Interviewer: The target is a DUF2949 domain-containing protein from Cyanobacteriota: MSTRTKESKFINFLHTEIELTNADIAVALRHKKFDDAPLPMLLWQYGLVNLQQLEQILDWLDEQP

The starting binder is an antibody Fv: VH: QVQLVQSGAEVKKPGSSVKVSCKASGGTLSRYAVSWVRQAPGQGLEWMGWIIPTYGIANYAQKFQGRVIITADESSNTAYMELNSLKSEDTAVYYCAKKQRRSEDGGYSSGSAGFAIWGQGTMVTVSS VL: DIVLTQTPLSLPVSLGDQASISCRSSQSLVDKKGNPGLHWYLQKPGQSPKLLIYKVSNRASGVPDRFSGSGSGTDFTLKISRVEAEDLGVYFCSQMIYGTPRTFGAGTKLELK

Computed backbone of the complex, before any changes:
């Protein structure tokens, strides 16, 4: 799976299954530009996800090809 | 294949503390949760908490809140569980355990959802 | 916390018998995506638990097909079609529902009559 396809699939998962808004995702992506932390850490650090959602994200990432 | 190797057995007095290590080999602990589970002699399994090593995020079972500290050191690829104010009821085998990642299984289409990888266990005996 | 109740606690068998172990949960173990969080382990004396079945019905790597898992909601079953000597030990069910403390059943000892 290409890098572009993986990113698109992950963003869609965040939107549809974790139910983040486009604004929420944009906050994390802007900080990703200036911070080398992984996107799930940024989502957690900025309070955009709770522990249940973080567990779901990490498992989803582990399940991807 | 990823293996978890734990520190050796310990004999402790009541009121003291113990710190058990869990070193990964054949892979890294990374962003995947490492859980600690204990088993008193002749009894069942009891989950104590977990840590996500990359993020340093730990979560504890209510029973152990205030007495347990779970940490990780990415540079040594090791997770730790420290249990304070030991009582005789804390005599148990302590295990670290984790899910098997898709990448760790050499090409399985998905990883396990349960604890597929366990340390060998560390016997902690609390006696006067 | 989610309570898992196993029955029976002791299951005497003869080799070649069918065996059935029940796990009942205090709440539904299916998340919003329909993913069940119920798993089964076998522990032999002096050994760490070994994952047998994950997500109700999926056999872990290397687990023989004589082991099968089933169930939904709050009621789950592990079956062994023909018990072999290597199957003797204590069986645990476990749940790993997101955002909850992980819990285990008390165990079922599969032993020879």
């Amino acid at each position: 799976m290409s890098t572009r396809t993986k990113e698109s699939k992950f963003i869609n998962f965040l939107h549809t299954e974790i139910e983040l808004t486009n604004a929420d995702i944009a906050v994390a992506l802007r900080h990703k530009k200036f911070d080398d932390a992984p996107l799930p850490m940024l989502l957690w650090q900025y309070g955009l996800v709770n522990l249940q959602q973080l567990e779901q994200i990490l498992d989803w990432l582990d399940e991807q090809p | 294949q990823v293996q978890l190797v734990q520190s050796g057995a310990e004999v402790k007095k009541p009121g003291s503390s113990v710190k058990v290590s869990c070193k990964a080999s054949g892979g890294t602990l990374s962003r995947y949760a490492v859980s600690w589970v204990r088993q008193a002699p002749g009894q069942g399994l009891e989950w104590m908490g977990w840590i996500i090593p990359t993020y340093g995020i730990a979560n504890y079972a209510q029973k152990f809140q205030g007495r347990v500290i779970i940490t990780a050191d990415e540079s040594s690829n090791t997770a730790y569980m420290e249990l304070n104010s030991l009582k005789s009821e804390d005599t148990a085998v302590y295990y670290c355990a984790k899910k098997q990642r898709r990448s760790e299984d050499g090409g399985y289409s998905s990883g396990s959802a349960g604890f597929a990888i366990w340390g060998q266990g560390t016997m902690v005996t609390v006696s006067s | 916390d989610i309570v898992l109740t196993q029955t029976p606690l002791s299951l005497p068998v003869s080799l070649g018998d069918q065996a059935s172990i029940s796990c009942r949960s205090s709440q539904s173990l299916v998340d919003k995506k329909g993913n069940p969080g119920l798993h089964w382990y076998l522990q032999k004396p002096g050994q760490s638990p070994k994952l047998l079945i994950y997500k109700v019905s999926n056999r872990a790597s290397g687990v023989p097909d004589r082991f099968s898992g089933s169930g939904s909601g709050t009621d789950f079953t592990l079956k062994i079609s023909r018990v072999e000597a290597e199957d003797l030990g204590v069986y645990f069910c476990s749940q790993m529902i997101y955002g909850t403390p992980r819990t285990f059943g008390a165990g079922t000892k599969l032993e020879l009559k």

Where do they meet?

Designer: On a mostly helical surface. I mark the heavy and light chains H: and L:, numbering each sequentially, and leave target residues unprefixed. CDR-H2 covers a hydrophobic patch including Met41, Trp44, Leu51 and Leu58, while other loops face the acidic Glu55, Asp59, Asp62 and Glu63. Every structure and binding outcome here is computed, not measured.

Interviewer: What happens with asparagine in place of L:Tyr98 and serine in place of L:Gly99?

Designer: Predicted binding is sharply reduced. In CDR-L3, the tyrosine lies against Glu55, Gln56 and Asp59 and hydrogen-bonds to Asp59, while the glycine grazes Gln52 and Glu55. The variant cannot be placed reliably on the target. Losing the ring is a plausible cause, but serine may also crowd the site. We keep the starting design.

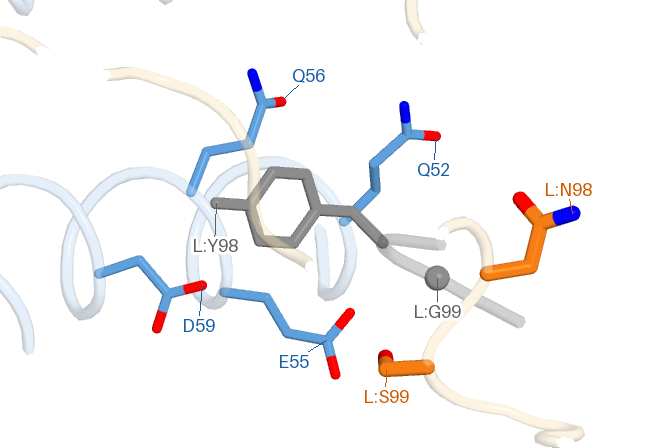
The mutations to L:Asn98 and L:Ser99 are overlaid on the earlier pose near Gln52, Glu55, Gln56 and Asp59, with old side chains gray, new ones orange and target residues blue. The close-ups each come from a single predicted structure, whose polar contacts are dashed; the text counts only contacts that most of the models share.

Interviewer: And leucine in place of both H:Arg31 and H:Ile57?

Designer: Predicted binding is essentially unchanged. Either residue at H:31, in CDR-H1, only brushes Leu58. H:Leu57 keeps the isoleucine's contact with Trp44 and also reaches Leu51, but this exchange of similar hydrophobic groups brings no evident benefit. Neither mutation is kept.

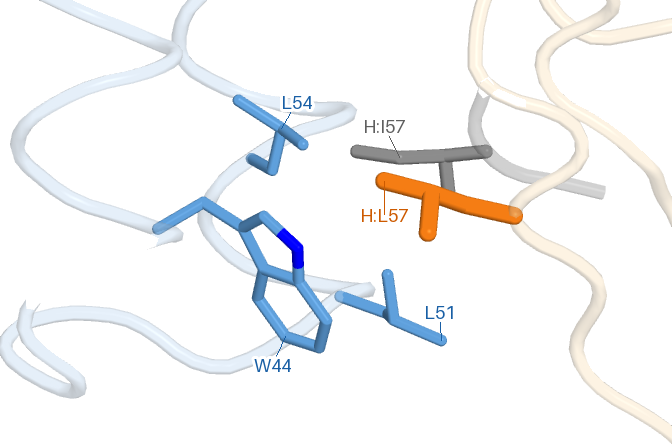
Leucine in place of H:Ile57 is shown with Trp44, Leu51 and Leu54.

Interviewer: What about arginine in place of H:Tyr32, with serine in place of H:Arg101?

Designer: The modelled interface improves, and this becomes the working design. The tyrosine simply rests on Asp62, whereas H:Arg32 forms salt bridges with Asp59, Asp62 and Glu63. In CDR-H3, H:Ser101 gives up most of the old arginine's packing on Asp62. Positive charge may be better placed at H:32, though the mutations share the credit.

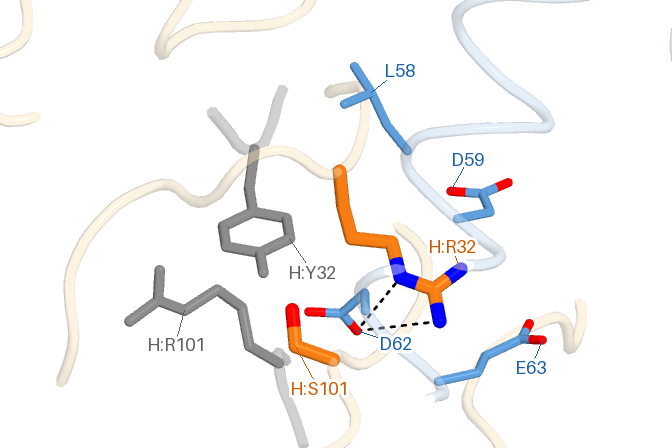
The mutations to H:Arg32 and H:Ser101 are shown with Leu58, Asp59, Asp62 and Glu63.

Interviewer: How about lysine in place of H:Arg31 and serine in place of L:Arg102?

Designer: Computed binding holds about level, so both are dropped. The lysine still skims Leu58 but loses faint contacts with Leu61 and Asp62. The serine, in CDR-L3, gives up a salt bridge to Glu55, which suggests that this charge pair is dispensable.

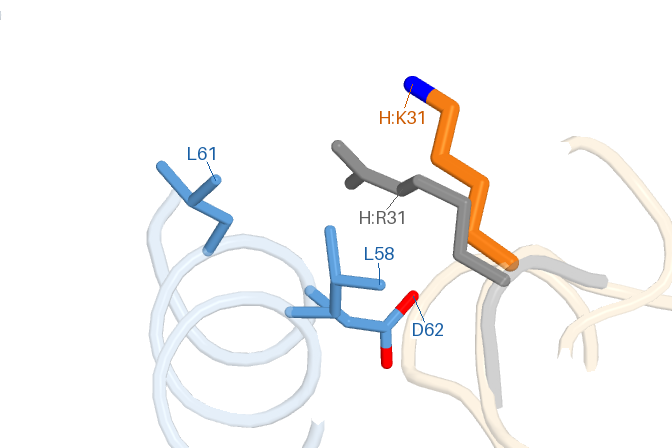
Lysine in place of H:Arg31 is shown with Leu58, Leu61 and Asp62.

Interviewer: Suppose we have leucine in place of H:Ile52 and glutamine in place of H:Ser112?

Designer: Again, predicted binding is about the same. Leucine sits against Leu54 and Leu58 just as isoleucine does, so either shape seems to suit this hydrophobic spot. Neither residue at H:112, in CDR-H3, engages the target consistently. The working design stands.

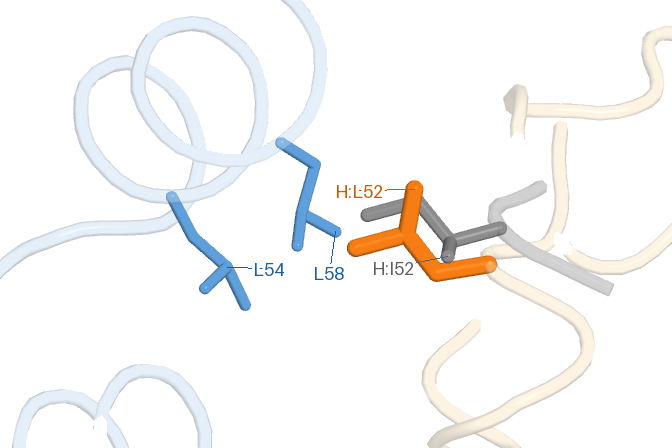
Leucine in place of H:Ile52 is shown with Leu54 and Leu58.

Interviewer: What of glycine in place of H:Trp50, with tryptophan in place of H:Ile57?

Designer: That is a far poorer predicted binder, and we discard it. H:Trp50 covers Leu51 and Glu55 and hydrogen-bonds to the latter, while H:Ile57 meets Met41 and Trp44. The variant has no dependable binding arrangement. Glycine may leave a cavity, the new tryptophan may be too bulky, or both.

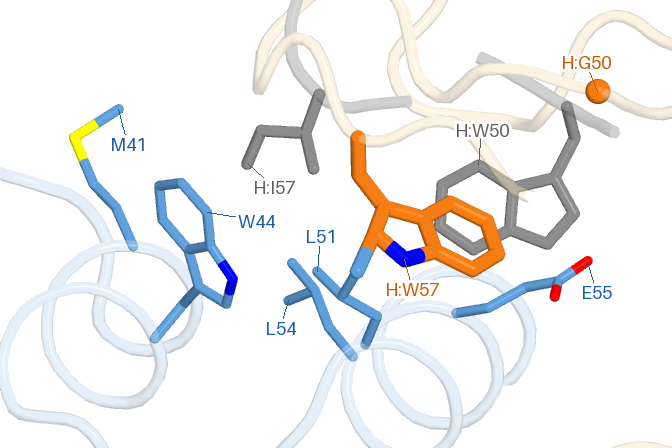
The mutations to H:Gly50 and H:Trp57 are shown with Met41, Trp44, Leu51, Leu54 and Glu55.

Interviewer: And leucine in place of H:Ala58, with asparagine in place of H:Ser112?

Designer: The modelled interface is no better or worse, and neither is retained. H:Leu58 loses the alanine's slight contact with Leu51, and H:Asn112 just reaches Asp59. Changes elsewhere may cancel out: L:Gly99 gains a backbone hydrogen bond to Glu55, for instance, while H:Arg32 loses its bridge to Glu63.

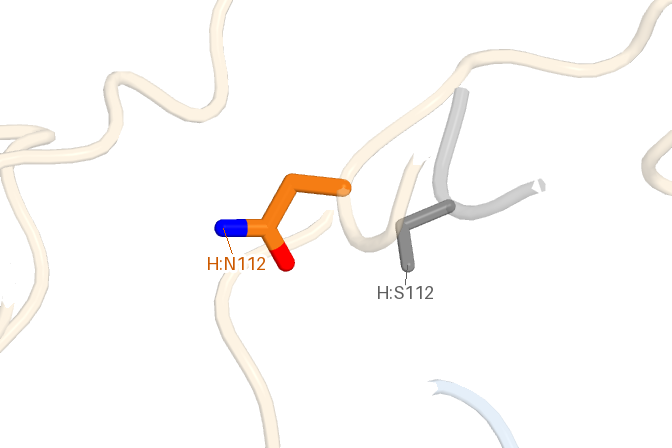
Asparagine in place of H:Ser112 is shown with the old binder overlaid on the new pose and no target residue near enough to draw.

Interviewer: What does tyrosine in place of H:Arg32 do, alongside glutamate in place of H:Ser101?

Designer: Computed binding goes down steeply, so both are rejected. Tyrosine packs against Asp62 and hydrogen-bonds to it, but the arginine's salt bridges disappear. The glutamate, like the serine, lies at the edge of Asp62, where its negative charge is probably repelled. This pairing cannot separate the two effects.

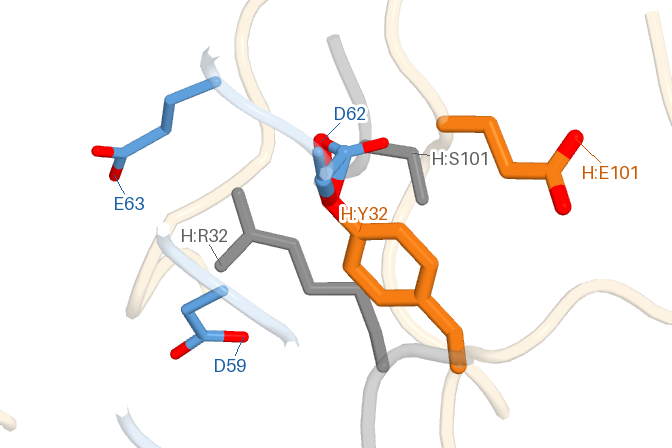
The mutations to H:Tyr32 and H:Glu101 are shown with Asp59, Asp62 and Glu63.

Interviewer: And valine in place of H:Ser101, by itself?

Designer: Predicted binding is reduced, and serine stays. Valine loses the light contact with Asp62, and neighbouring H:Arg102 loses both its backbone hydrogen bond to Asp62 and its packing against Gln64. I infer that a branched, nonpolar side chain unsettles the loop here.

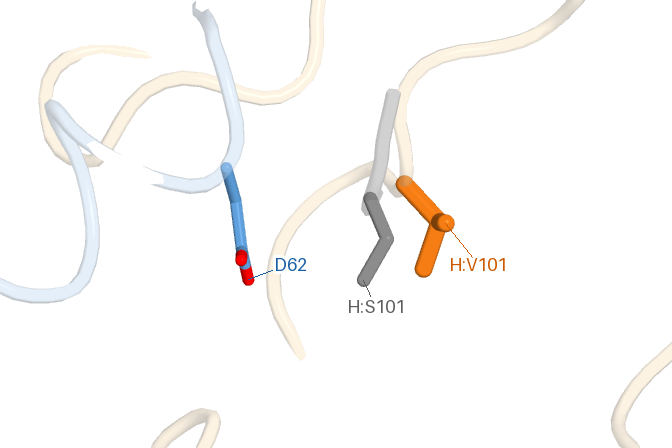
Valine in place of H:Ser101 is shown with Asp62.

Interviewer: How does the design fare with alanine in place of H:Ile57 and glycine in place of H:Ser112?

Designer: It is a better predicted binder and becomes the working design. Alanine keeps Trp44 but releases Met41, and H:112 still has no lasting contact. H:Ile52 now reaches Leu51, H:Tyr55 reaches Trp44, and H:Lys99 bridges to Glu55, although some contacts with Glu63 and Gln64 go. Smaller side chains may let the loops settle differently, but I cannot credit either mutation alone.

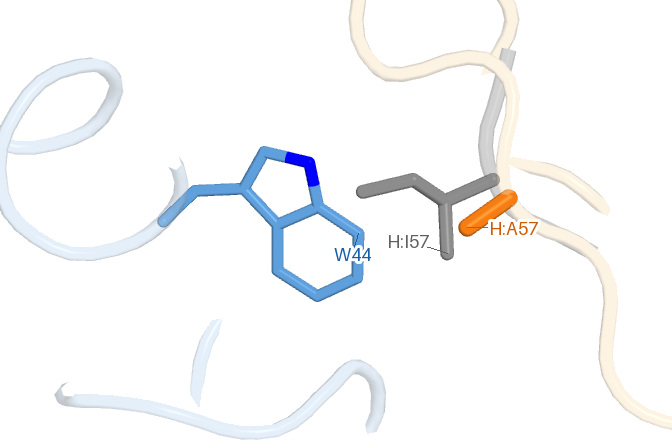
Alanine in place of H:Ile57 is shown with Trp44, with the old binder overlaid on the new pose.

Interviewer: What about asparagine in place of H:Arg102 and leucine in place of L:Lys32?

Designer: The modelled interface deteriorates, so we keep neither. Asparagine preserves the backbone hydrogen bond to Asp62 but lacks the arginine's bond to the Gln64 backbone. Leucine, in CDR-L1, forfeits the lysine's salt bridge with Glu19. Each removes a positive charge facing an acidic target, so either could be responsible.

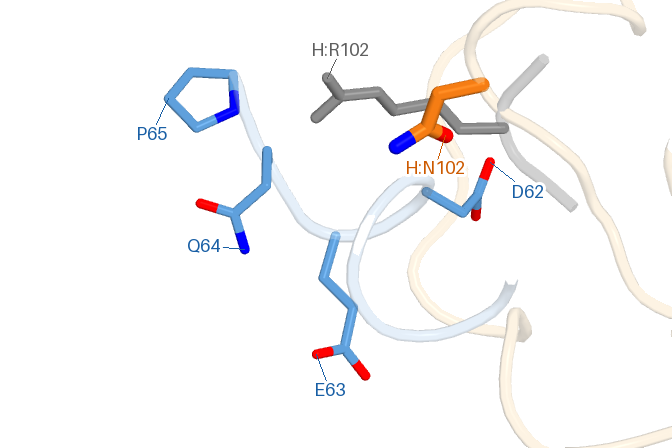
Asparagine in place of H:Arg102 is shown with Asp62, Glu63, Gln64 and Pro65.

Interviewer: And just leucine in place of H:Tyr55?

Designer: Computed binding goes down by a large margin, and the tyrosine stays. Its ring spans Met41, Trp44, Leu54 and Leu58, whereas leucine misses Leu58. Farther off, H:Ser101 and H:Arg102 lose hydrogen bonds to Asp62 and Gln64, respectively. Hydrophobicity alone seems insufficient, and the ring's shape and reach probably matter.

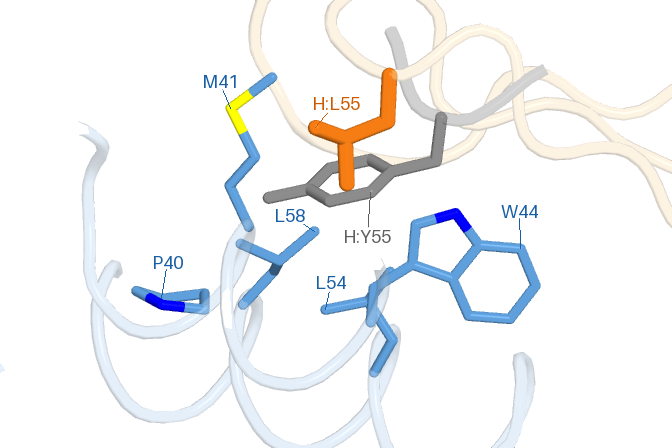
Leucine in place of H:Tyr55 is shown with Pro40, Met41, Trp44, Leu54 and Leu58.

Interviewer: What follows from asparagine in place of H:Ser30 and tyrosine in place of H:Arg32?

Designer: Predicted binding is roughly unchanged, and neither is adopted. H:30 stays clear of the target, while H:Tyr32 trades salt bridges with Asp59 and Asp62 for a hydrogen bond to Asp62. Arginine thus looks replaceable here. That casts suspicion on H:Glu101 for the earlier steep drop, although the surrounding sequence now differs.

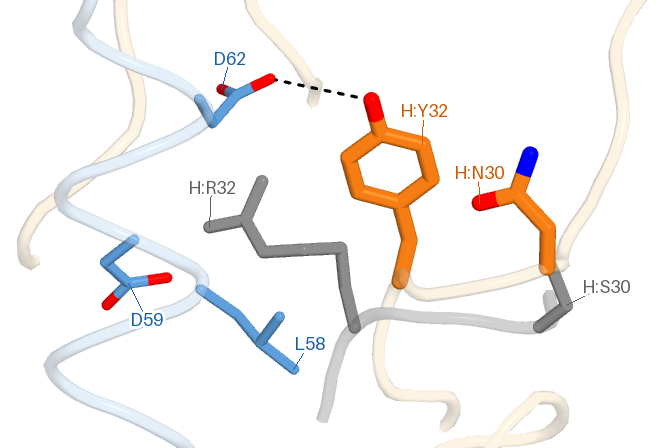
The mutations to H:Asn30 and H:Tyr32 are shown with Leu58, Asp59 and Asp62.

Interviewer: How about asparagine in place of H:Arg31, with tyrosine in place of L:Arg102?

Designer: Predicted binding is improved, giving a new working design. H:Asn31 brushes Leu58 as the arginine does. L:Tyr102 replaces the salt bridge to Glu55 with a hydrogen bond, and H:Arg102 gains packing against Asp62 and Glu63. Tyrosine may offer a polar contact that serine is too short to make, but its contribution is not isolated.

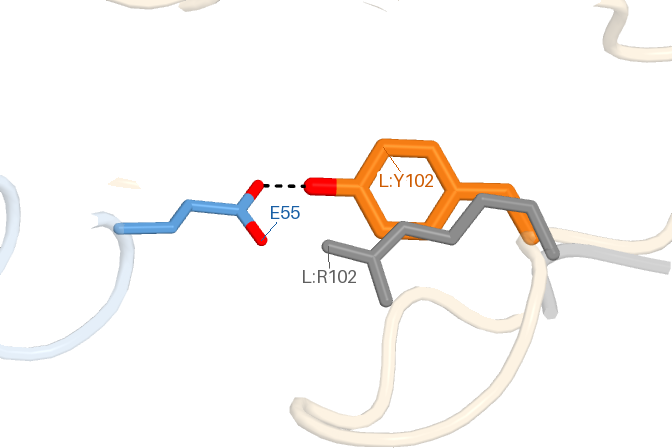
Tyrosine in place of L:Arg102 is shown with Glu55.

Interviewer: And tryptophan in place of H:Tyr55, with glycine in place of H:Ser109?

Designer: This is a poorer predicted binder, so both are left behind. Tryptophan keeps Pro40, Met41, Leu54 and Leu58 but loses Trp44. Glycine, in CDR-H3, drops the serine's faint contacts with Asp62 and Glu63. The larger ring may fit the patch less well, though the glycine could contribute too.

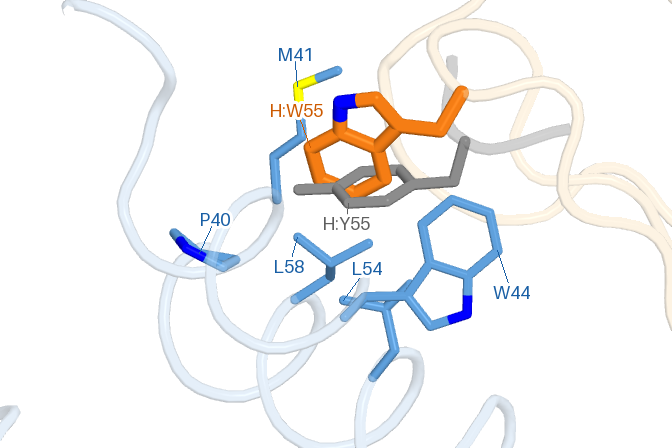
Tryptophan in place of H:Tyr55 is shown with Pro40, Met41, Trp44, Leu54 and Leu58.

Interviewer: What does alanine in place of H:Thr54 do?

Designer: Computed binding goes up, and the mutation is kept. Both residues only graze Met41, so direct contact does not explain it. However, adjacent H:Tyr55 gains a backbone hydrogen bond to Trp44, and H:Arg102 gains a bond to the Asp62 backbone. Removing the branched side chain may let CDR-H2 seat better.

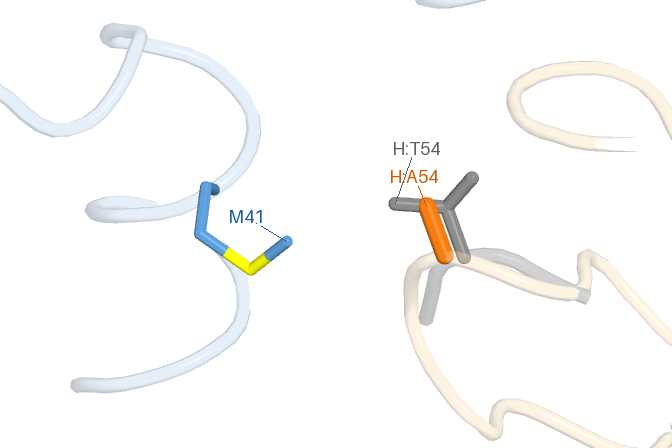
Alanine in place of H:Thr54 is shown with Met41.

Interviewer: Which design comes out best overall?

Designer: That last one, a far better predicted binder than the start, with a confidently modelled interface. It carries H:Asn31, H:Arg32, H:Ala54, H:Ala57, H:Ser101, H:Gly112 and L:Tyr102.

Its sequence is: VH: QVQLVQSGAEVKKPGSSVKVSCKASGGTLSNRAVSWVRQAPGQGLEWMGWIIPAYGAANYAQKFQGRVIITADESSNTAYMELNSLKSEDTAVYYCAKKQSRSEDGGYSSGGAGFAIWGQGTMVTVSS VL: DIVLTQTPLSLPVSLGDQASISCRSSQSLVDKKGNPGLHWYLQKPGQSPKLLIYKVSNRASGVPDRFSGSGSGTDFTLKISRVEAEDLGVYFCSQMIYGTPYTFGAGTKLELK

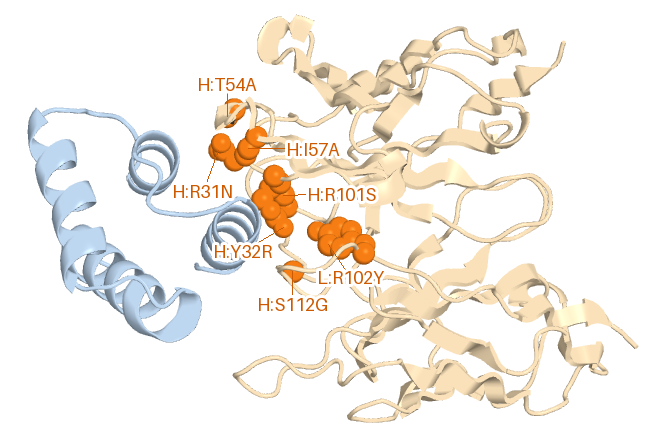
The whole final complex is shown with the target pale blue, the binder pale orange and side chains that differ from the start as orange spheres.

Interviewer: So what does this target want from a binder?

Designer: The predictions favor hydrophobic cover from CDR-H2: tyrosine at H:55, isoleucine or leucine at H:52, and small neighbours at H:54 and probably H:57. They also favor keeping H:Trp50 and L:Tyr98 beside Glu55, though each is only replaced together with another residue.

Along the acidic surface, they favor positive charges and hydrogen-bond donors: H:Lys99 at Glu55 and Asp59, arginine or tyrosine at H:32, H:Ser101 and H:Arg102 at Asp62, L:Tyr102 at Glu55, and L:Lys32 and L:Lys55 at Glu19 and Glu63. Not every salt bridge appears necessary.

They argue against leucine at H:55 and valine at H:101 and, less directly, against glutamate at H:101 and tryptophan at H:55 or H:57.